Mutations in a minibinder against NusG

The target was the transcription termination/antitermination protein NusG from the PVC group.

Target sequence: MPKQWFILHALSGHELKVQKNIASRVQQEEMEDLIGEVLIPSEKVSEVKQGRKTTVNRKFFPGYLLINISLYNDDKSVNAEAWTFIQNTPGVIGFLGGDRPPAMSDEEVNAIVNQIEEKKEVVAPKVMFEPGETVKVTDGPFTSSSGIIDEVDPERGVLKVLVSVFGREAPVELEYWQVERSAE

Starting binder sequence: SDRLEAEYIRAAFRIFPVIEPGEIFEIPLTVDGRRYRVIARQDRRSGEVTVRLFRRGSSRLVLPPVVFRKPR

This is the structural model for those sequences.
């Protein structure tokens, strides 16, 4: 089976140790046919400290790594050699997805690791609340009430919602996750 | 469930490359017949991206928030 990309969950702060351990053991045990790259999604950032330029790594996803590995056999069973190799690695909690980890596409991995061309095509719908929209309140004393968005404050991540109760409007400040759009 | 957590984290990974400071993304998920909302927001000042998982119609977290950084 070809190598695919998977997400490893590791102890936070142990990502580099896990990466180096796997890379060293792959070479020593000649496991290159099953196990490829281990990537820590991060960005090299130039910083100026005390008048000097330095380079630091900033991890995007603390506690997560990407691994290129032939995890499944042709019959779709888990390859026990590949599985045990990874599960026995100190600092690894396990594959994300339990007994049947889902694979990521190369496009998904490249978008994360390299940040090449922030894709303008929305893989996920962006939430664009606007004044005048009807929403349903999902949290707080007005839960299940309907309201109309009066103001949107994207800097603070809050909405001013006019909630209608018994024919009277009351202004309520809510966070974006405390409302849902009406199903219209 | 392990499937829910996997879909949740994959959703976070899909949002990460496209989210910008101050933006909010919501991905609906259906896992094992149940409906969820994945909501992500990037803080404009810190650049942190916080991703939360809720059942539809609820504001109780289903799993701990995931926090990660996307510097500009």
């Amino acid at each position: 089976m070809p190598k695919q990309w998977f997400i490893l969950h590791a102890l936070s702060g142990h990502e580099l140790k896990v990466q180096k351990n796997i890379a060293s053991r792959v070479q020593q045990e000649e496991m290159e046919d099953l196990i490829g790259e281990v990537l820590i999604p991060s960005e090299k950032v130039s910083e100026v400290k005390q008048g000097r330029k330095t380079t630091v790594n900033r991890k995007f996803f603390p506690g997560y790594l990407l691994i290129n590995i032939s995890l499944y056999n042709d019959d779709k069973s888990v390859n026990a050699e590949a599985w045990t190799f990874i599960q026995n690695t100190p600092g690894v909690i396990g594959f994300l997805g339990g007994d049947r980890p889902p694979a990521m596409s190369d496009e998904e991995v490249n978008a994360i690791v390299n940040q090449i061309e922030e894709k303008k095509e929305v893989v996920a719908p962006k939430v664009m609340f606007e004044p005048g929209e009807t929403v349903k309140v999902t949290d707080g004393p007005f839960t299940s009430s309907s309201g109309i968005i009066d103001e949107v404050d994207p800097e603070r991540g809050v909405l001013k919602v006019l909630v209608s109760v018994f024919g009277r409007e009351a202004p309520v400040e809510l966070e974006y996750w405390q409302v849902e759009r009406s199903a219209e | 469930s392990d499937r829910l957590e996997a879909e949740y984290i994959r959703a976070a990974f899909r949002i990460f490359p496209v989210i910008e400071p101050g933006e909010i993304f919501e991905i609906p998920l259906t896992v094992d017949g149940r409906r969820y909302r994945v909501i992500a927001r990037q803080d404009r000042r810190s650049g942190e991206v916080t991703v939360r998982l809720f059942r539809r119609g609820s504001s109780r977290l289903v799993l701990p928030p995931v926090v990660f950084r996307k510097p500009r």

All structures and outcomes here were computed from predictions of the binding interface, and none was measured.

Round 1 made E5D and P28R in the binder, and its predicted hold on the target was weaker. Binder E5, in the helix, had rested against target L96, while P28 in the first strand had no consistent partner. The shorter aspartate may have reached L96 less well, but the variant could not be placed reliably on the target, and either mutation could have been responsible.

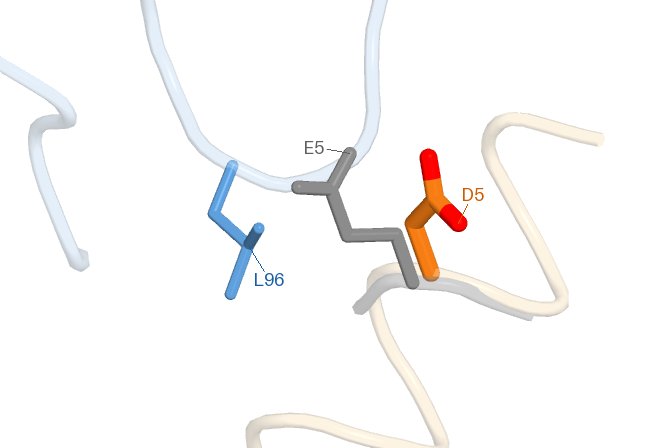
E5D is shown beside target L96, with the old side chain in gray, the new one in orange and the target in blue. Only one of the repeated predictions is pictured each time, with dashes for its possible hydrogen bonds; the discussion ignores those that don't recur across predictions.

Round 2 introduced E20D and R41D, and the result was a decline in predicted binding. Binder loop residue E20 had formed a salt bridge with target K120. Binder R41, in the second strand, had hydrogen-bonded to the backbone of target P154 and E155. No dependable complex emerged, but aspartate cannot donate those bonds and might have been repelled by E155.

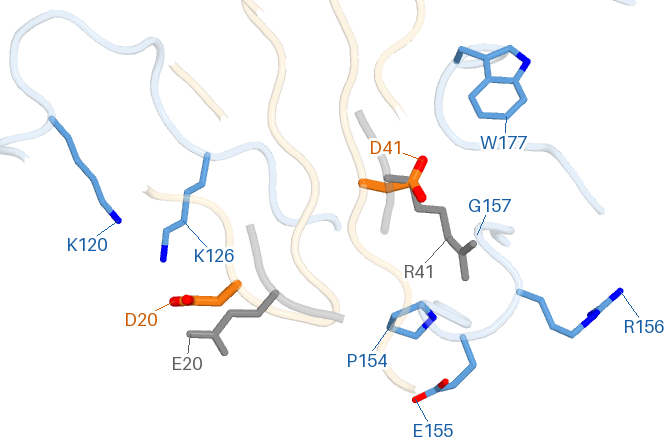
R41D and E20D are shown with target K120, K126, P154, E155, R156, G157 and W177.

In round 3, R37I was predicted to be a far weaker binder than the parent sequence. Binder R37, in the second strand, had made a salt bridge with target E180 and a hydrogen bond to the backbone of target V179. Isoleucine can supply neither, which probably accounted for the loss, although the variant's placement was uncertain.

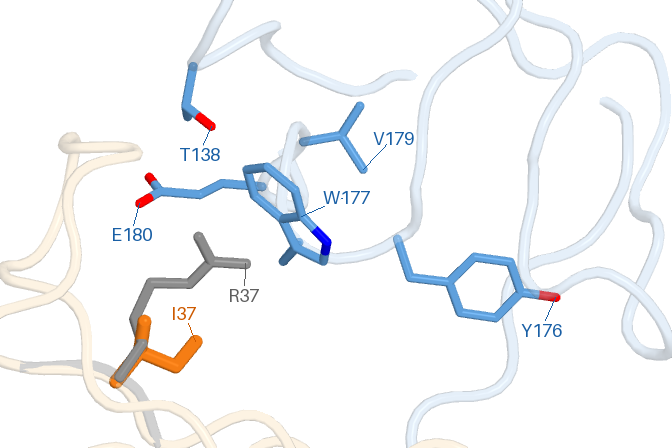
R37I, laid onto the earlier design's pose, is shown with target T138, Y176, W177, V179 and E180.

When round 4 made I9F, F13L and F16S, predicted recognition of the target deteriorated sharply. These binder helix residues had covered a hydrophobic patch: I9 met target Y64 and L96, F13 met target I7, F61, Y64, L66 and I112, and F16 met target F60 and F61. Trading an aromatic ring for a small polar serine was a plausible cause, but there was no trustworthy structure and no mutation was isolated.

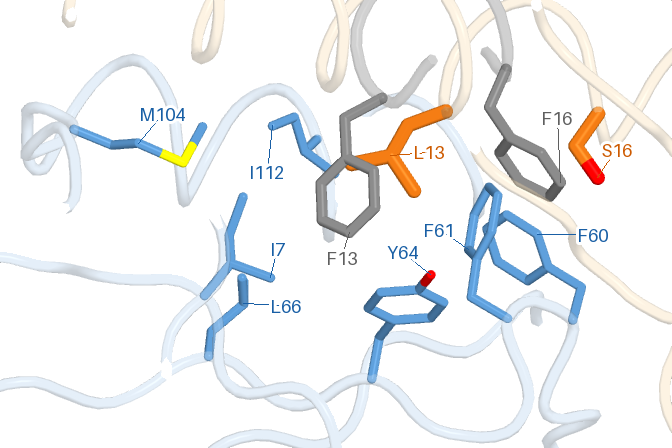
F13L and F16S are shown with target I7, F60, F61, Y64, L66, M104 and I112.

In the A6S, I27S and R37L variant of round 5, the binder's modelled hold was weaker. Binder A6 in the helix had touched target L96 and P102, and binder I27 in the first strand had touched target A124. Serines may have suited these nonpolar contacts poorly, and leucine could not preserve the salt bridge to target E180. The binding arrangement remained unresolved.

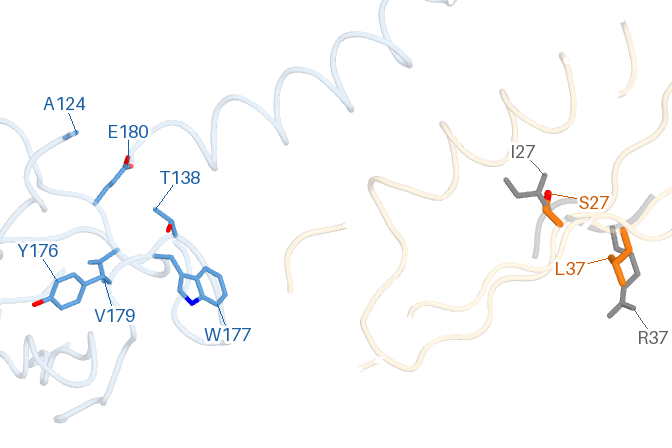
R37L and I27S are shown with target A124, T138, Y176, W177, V179 and E180.

Round 6 introduced F13L and P71R, giving an improvement in predicted binding. Binder L13 kept target I7, F61 and I112, gave up Y64 and L66, and reached P41. Binder loop position 71 only grazed the target, at F60 before and K59 afterward. Elsewhere, binder R10 gained a hydrogen bond to the backbone of target A103 and packing against M104 and E108, while binder R69 lost its backbone bond to target F60. Both mutations entered the parent sequence.

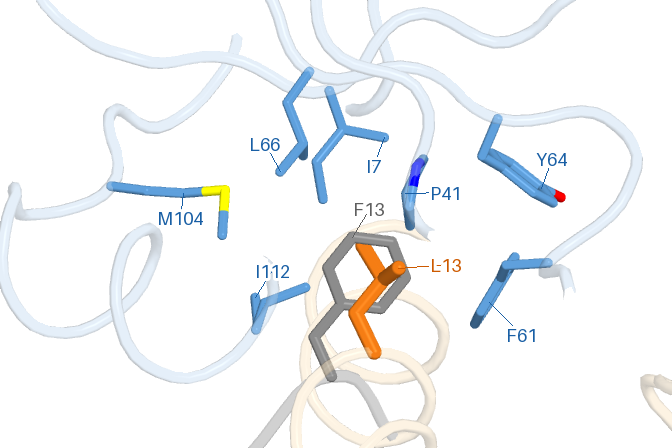
F13L is shown with target I7, P41, F61, Y64, L66, M104 and I112.

In round 7, the reversion L13F was a weaker predicted binder than the parent sequence. The ring added contacts with target L66 and M104, but binder R10 lost its packing against target M104 and E108, and binder F16 lost target S42. Because binder R71 remained, this comparison isolated a preference for leucine, which perhaps filled the pocket without disturbing its neighbors.

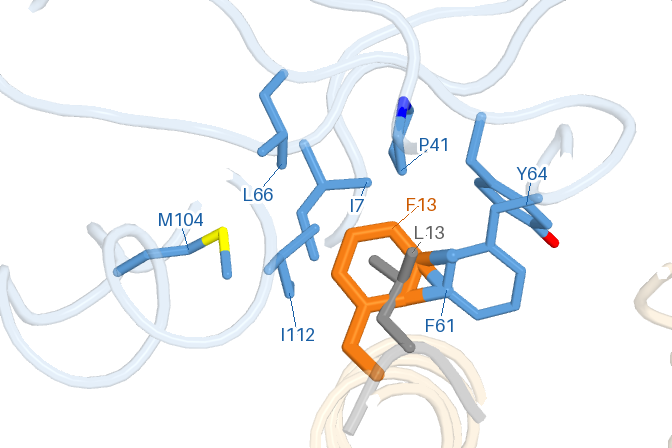
L13F is shown with target I7, P41, F61, Y64, L66, M104 and I112.

Once I15F, E20M and I39L were made in round 8, computed recognition deteriorated. Binder F15 gave the helix new contacts with target A124 and P125, while M20 lost the glutamate's faint contact with target K59. In the second strand, binder L39 kept target W177 and added Y176. However, binder I24 and I27 lost their packing against target V127 and A124, respectively, so the gains may have come at the first strand's expense.

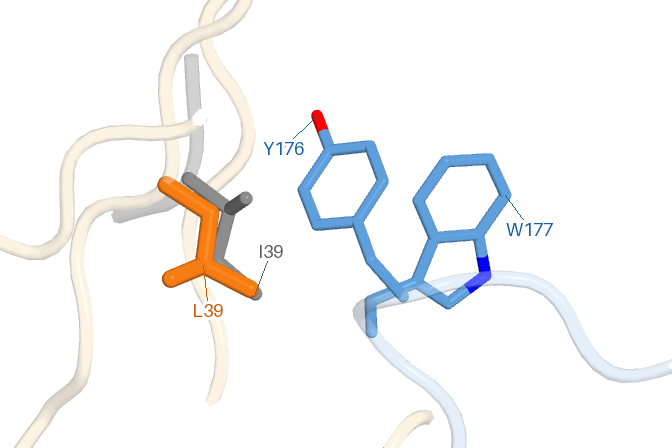
I39L is shown with target Y176 and W177.

In round 9, with A6L and F16V, the binder's predicted hold was far weaker. Binder A6 had sat against target L96 and P102, and binder F16 had spanned target P41, S42, K59, F60 and F61. Valine is much smaller than phenylalanine and less favorable in a helix, making it a reasonable suspect. No reliable placement was found, and a contribution from A6L could not be excluded.

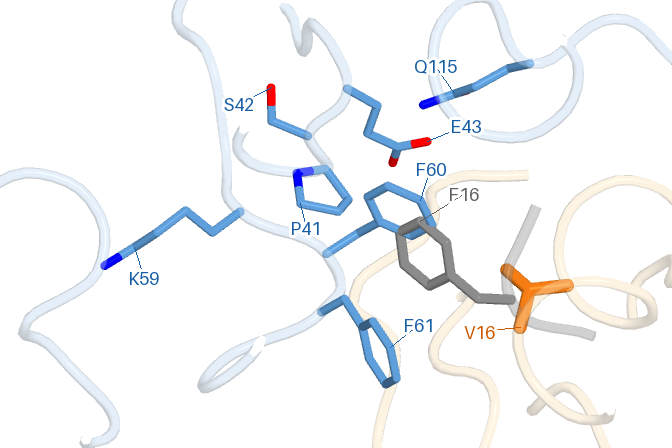
F16V is shown with target P41, S42, E43, K59, F60, F61 and Q115.

Round 10 introduced P17A and brought a large improvement in predicted binding. Binder P17 had leaned on target Q115, whereas alanine only brushed A111, I112 and Q115, so local contacts did not explain the gain. Proline lacks the amide hydrogen that helical bonding needs, and its removal may have let the binder settle better. Farther away, binder I24 gained target F129 and binder S59 bonded to the backbone of target T138, though some helix contacts were lost. A17 was carried forward.

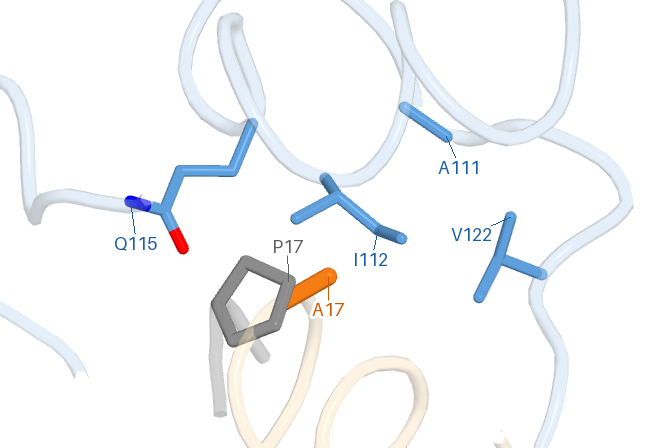
P17A is shown with target A111, I112, Q115 and V122.

The round 11 variant, with A6Y, F25V and I39F, was predicted to bind more strongly than the parent sequence. Binder Y6 retained target L96 and P102 and extended to I7. Binder V25, in the first strand, kept target A124 but released P125 and K126, while F39 met target Y176 and W177 as isoleucine had. The new rings may have covered these nonpolar surfaces more fully, although none of the mutations could be credited alone. All three were kept.

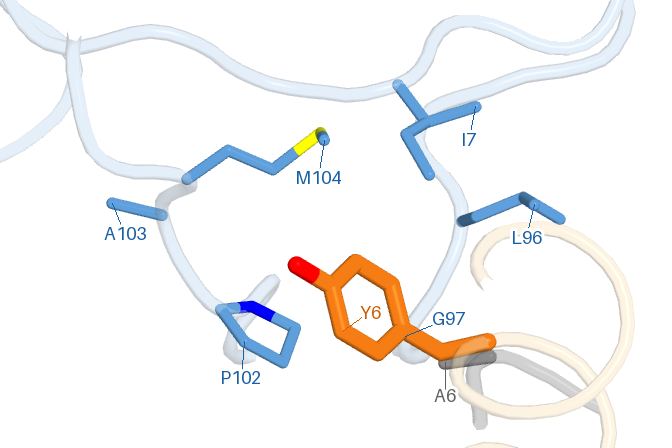
A6Y is shown with target I7, L96, G97, P102, A103 and M104.

When round 12 made F16Y, A17I and E26R, modelled recognition deteriorated greatly. Binder Y16 hydrogen-bonded to the backbone of target S42 but lost F60, and binder I17 added target A111 and Q115 to its contact with I112. The binder shifted, and its positions 24 and 26 lost their backbone bonds to target V127 and P125. Extra bulk on the helix may have pried this strand pairing apart, or E26R may have disturbed it directly.

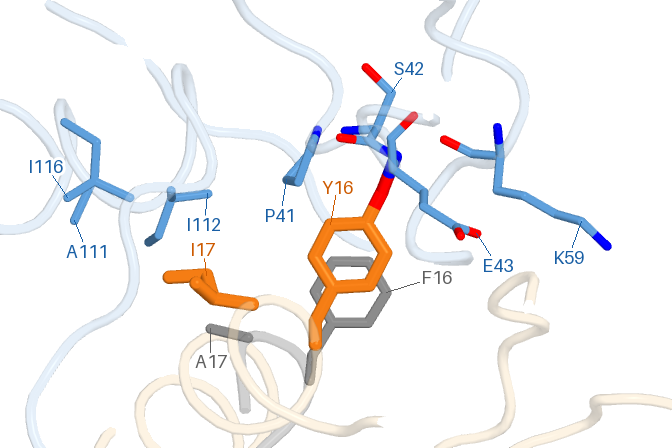
F16Y and A17I are shown with target P41, S42, E43, K59, A111, I112 and I116.

In the R37Q and A40G variant of round 13, the predicted hold was weaker. Binder R37 had hydrogen-bonded to target T138 and the W177 backbone while pairing with E180, and the shorter, neutral glutamine found no lasting partner. Binder position 40 had no regular target contact either way, though glycine might have loosened the second strand. The result agreed with the earlier losses on replacing R37.

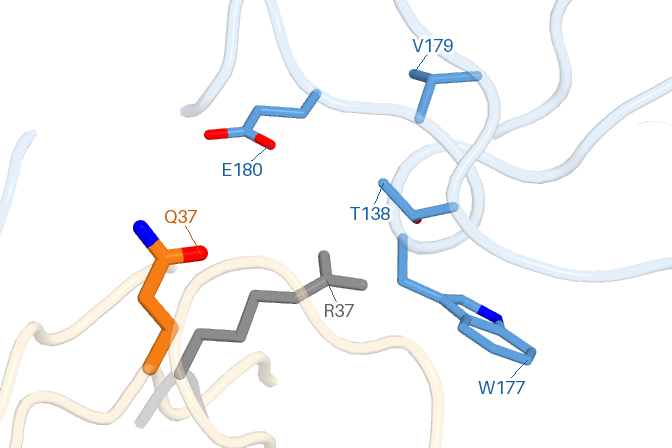
R37Q is shown with target T138, W177, V179 and E180.

Round 14 introduced Y6N and F39L, and a steep decline in predicted binding followed. Binder N6 still touched target L96 and P102 but no longer I7, and binder A17 lost target I112. Binder L39 kept target Y176 and W177. The smaller side chains probably buried less hydrophobic surface, but the cost could not be divided between them.

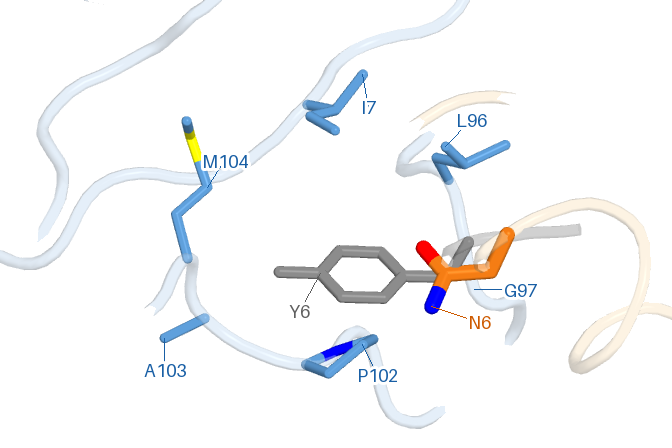
Y6N is shown with target I7, L96, G97, P102, A103 and M104.

In round 15, the R14N and I24G variant was predicted to bind about as well as the parent sequence. Binder helix position 14 exchanged its salt bridge with target E108 for a hydrogen bond and gained target I112 and V123. Binder G24 lost the packing against target V127 and Y176 but preserved the backbone bond to V127. Either the old side chains mattered little or gains offset losses. Neither mutation was kept.

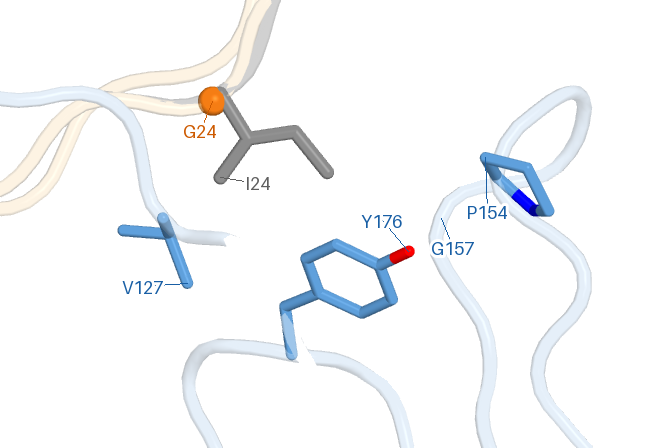
I24G is shown with target V127, P154, G157 and Y176.

The best design overall came from round 11. It carried A6Y, F13L, P17A, F25V, I39F and P71R, and was predicted to bind far better than the starting binder.

Final binder sequence: SDRLEYEYIRAALRIFAVIEPGEIVEIPLTVDGRRYRVFARQDRRSGEVTVRLFRRGSSRLVLPPVVFRKRR

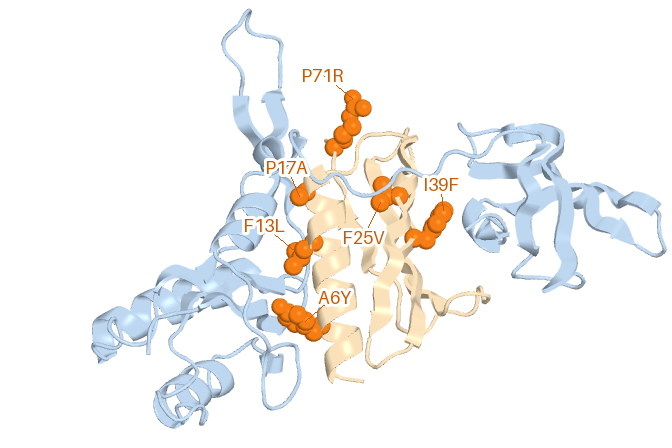
The whole final complex is shown with the target in pale blue, the binder in pale orange and the side chains that differ from the start as orange spheres.

The predictions favored a binder helix with a hydrophobic face, formed by Y6, I9, L13 and F16, against target I7, P41, F60, F61, Y64, L96 and I112. The clearest preferences on this helix were leucine over phenylalanine at 13 and alanine over proline at 17. Tyrosine at 6 and phenylalanine at 16 were supported only by combined mutations, though every variant that replaced F16 fared far worse.

On the binder's strands, the predictions favored arginine at 37, with the length and charge to engage target E180, and more tentatively an aromatic ring at 39 against target Y176 and W177. Binder positions 24 and 26 paired through their backbones with target V127 and P125, and that pairing appeared to matter more than the side chain at 24. The changes to avoid were removing R37, returning proline to 17, placing small polar residues on the helix's hydrophobic face, and adding bulk that gained local contacts while unseating the first strand.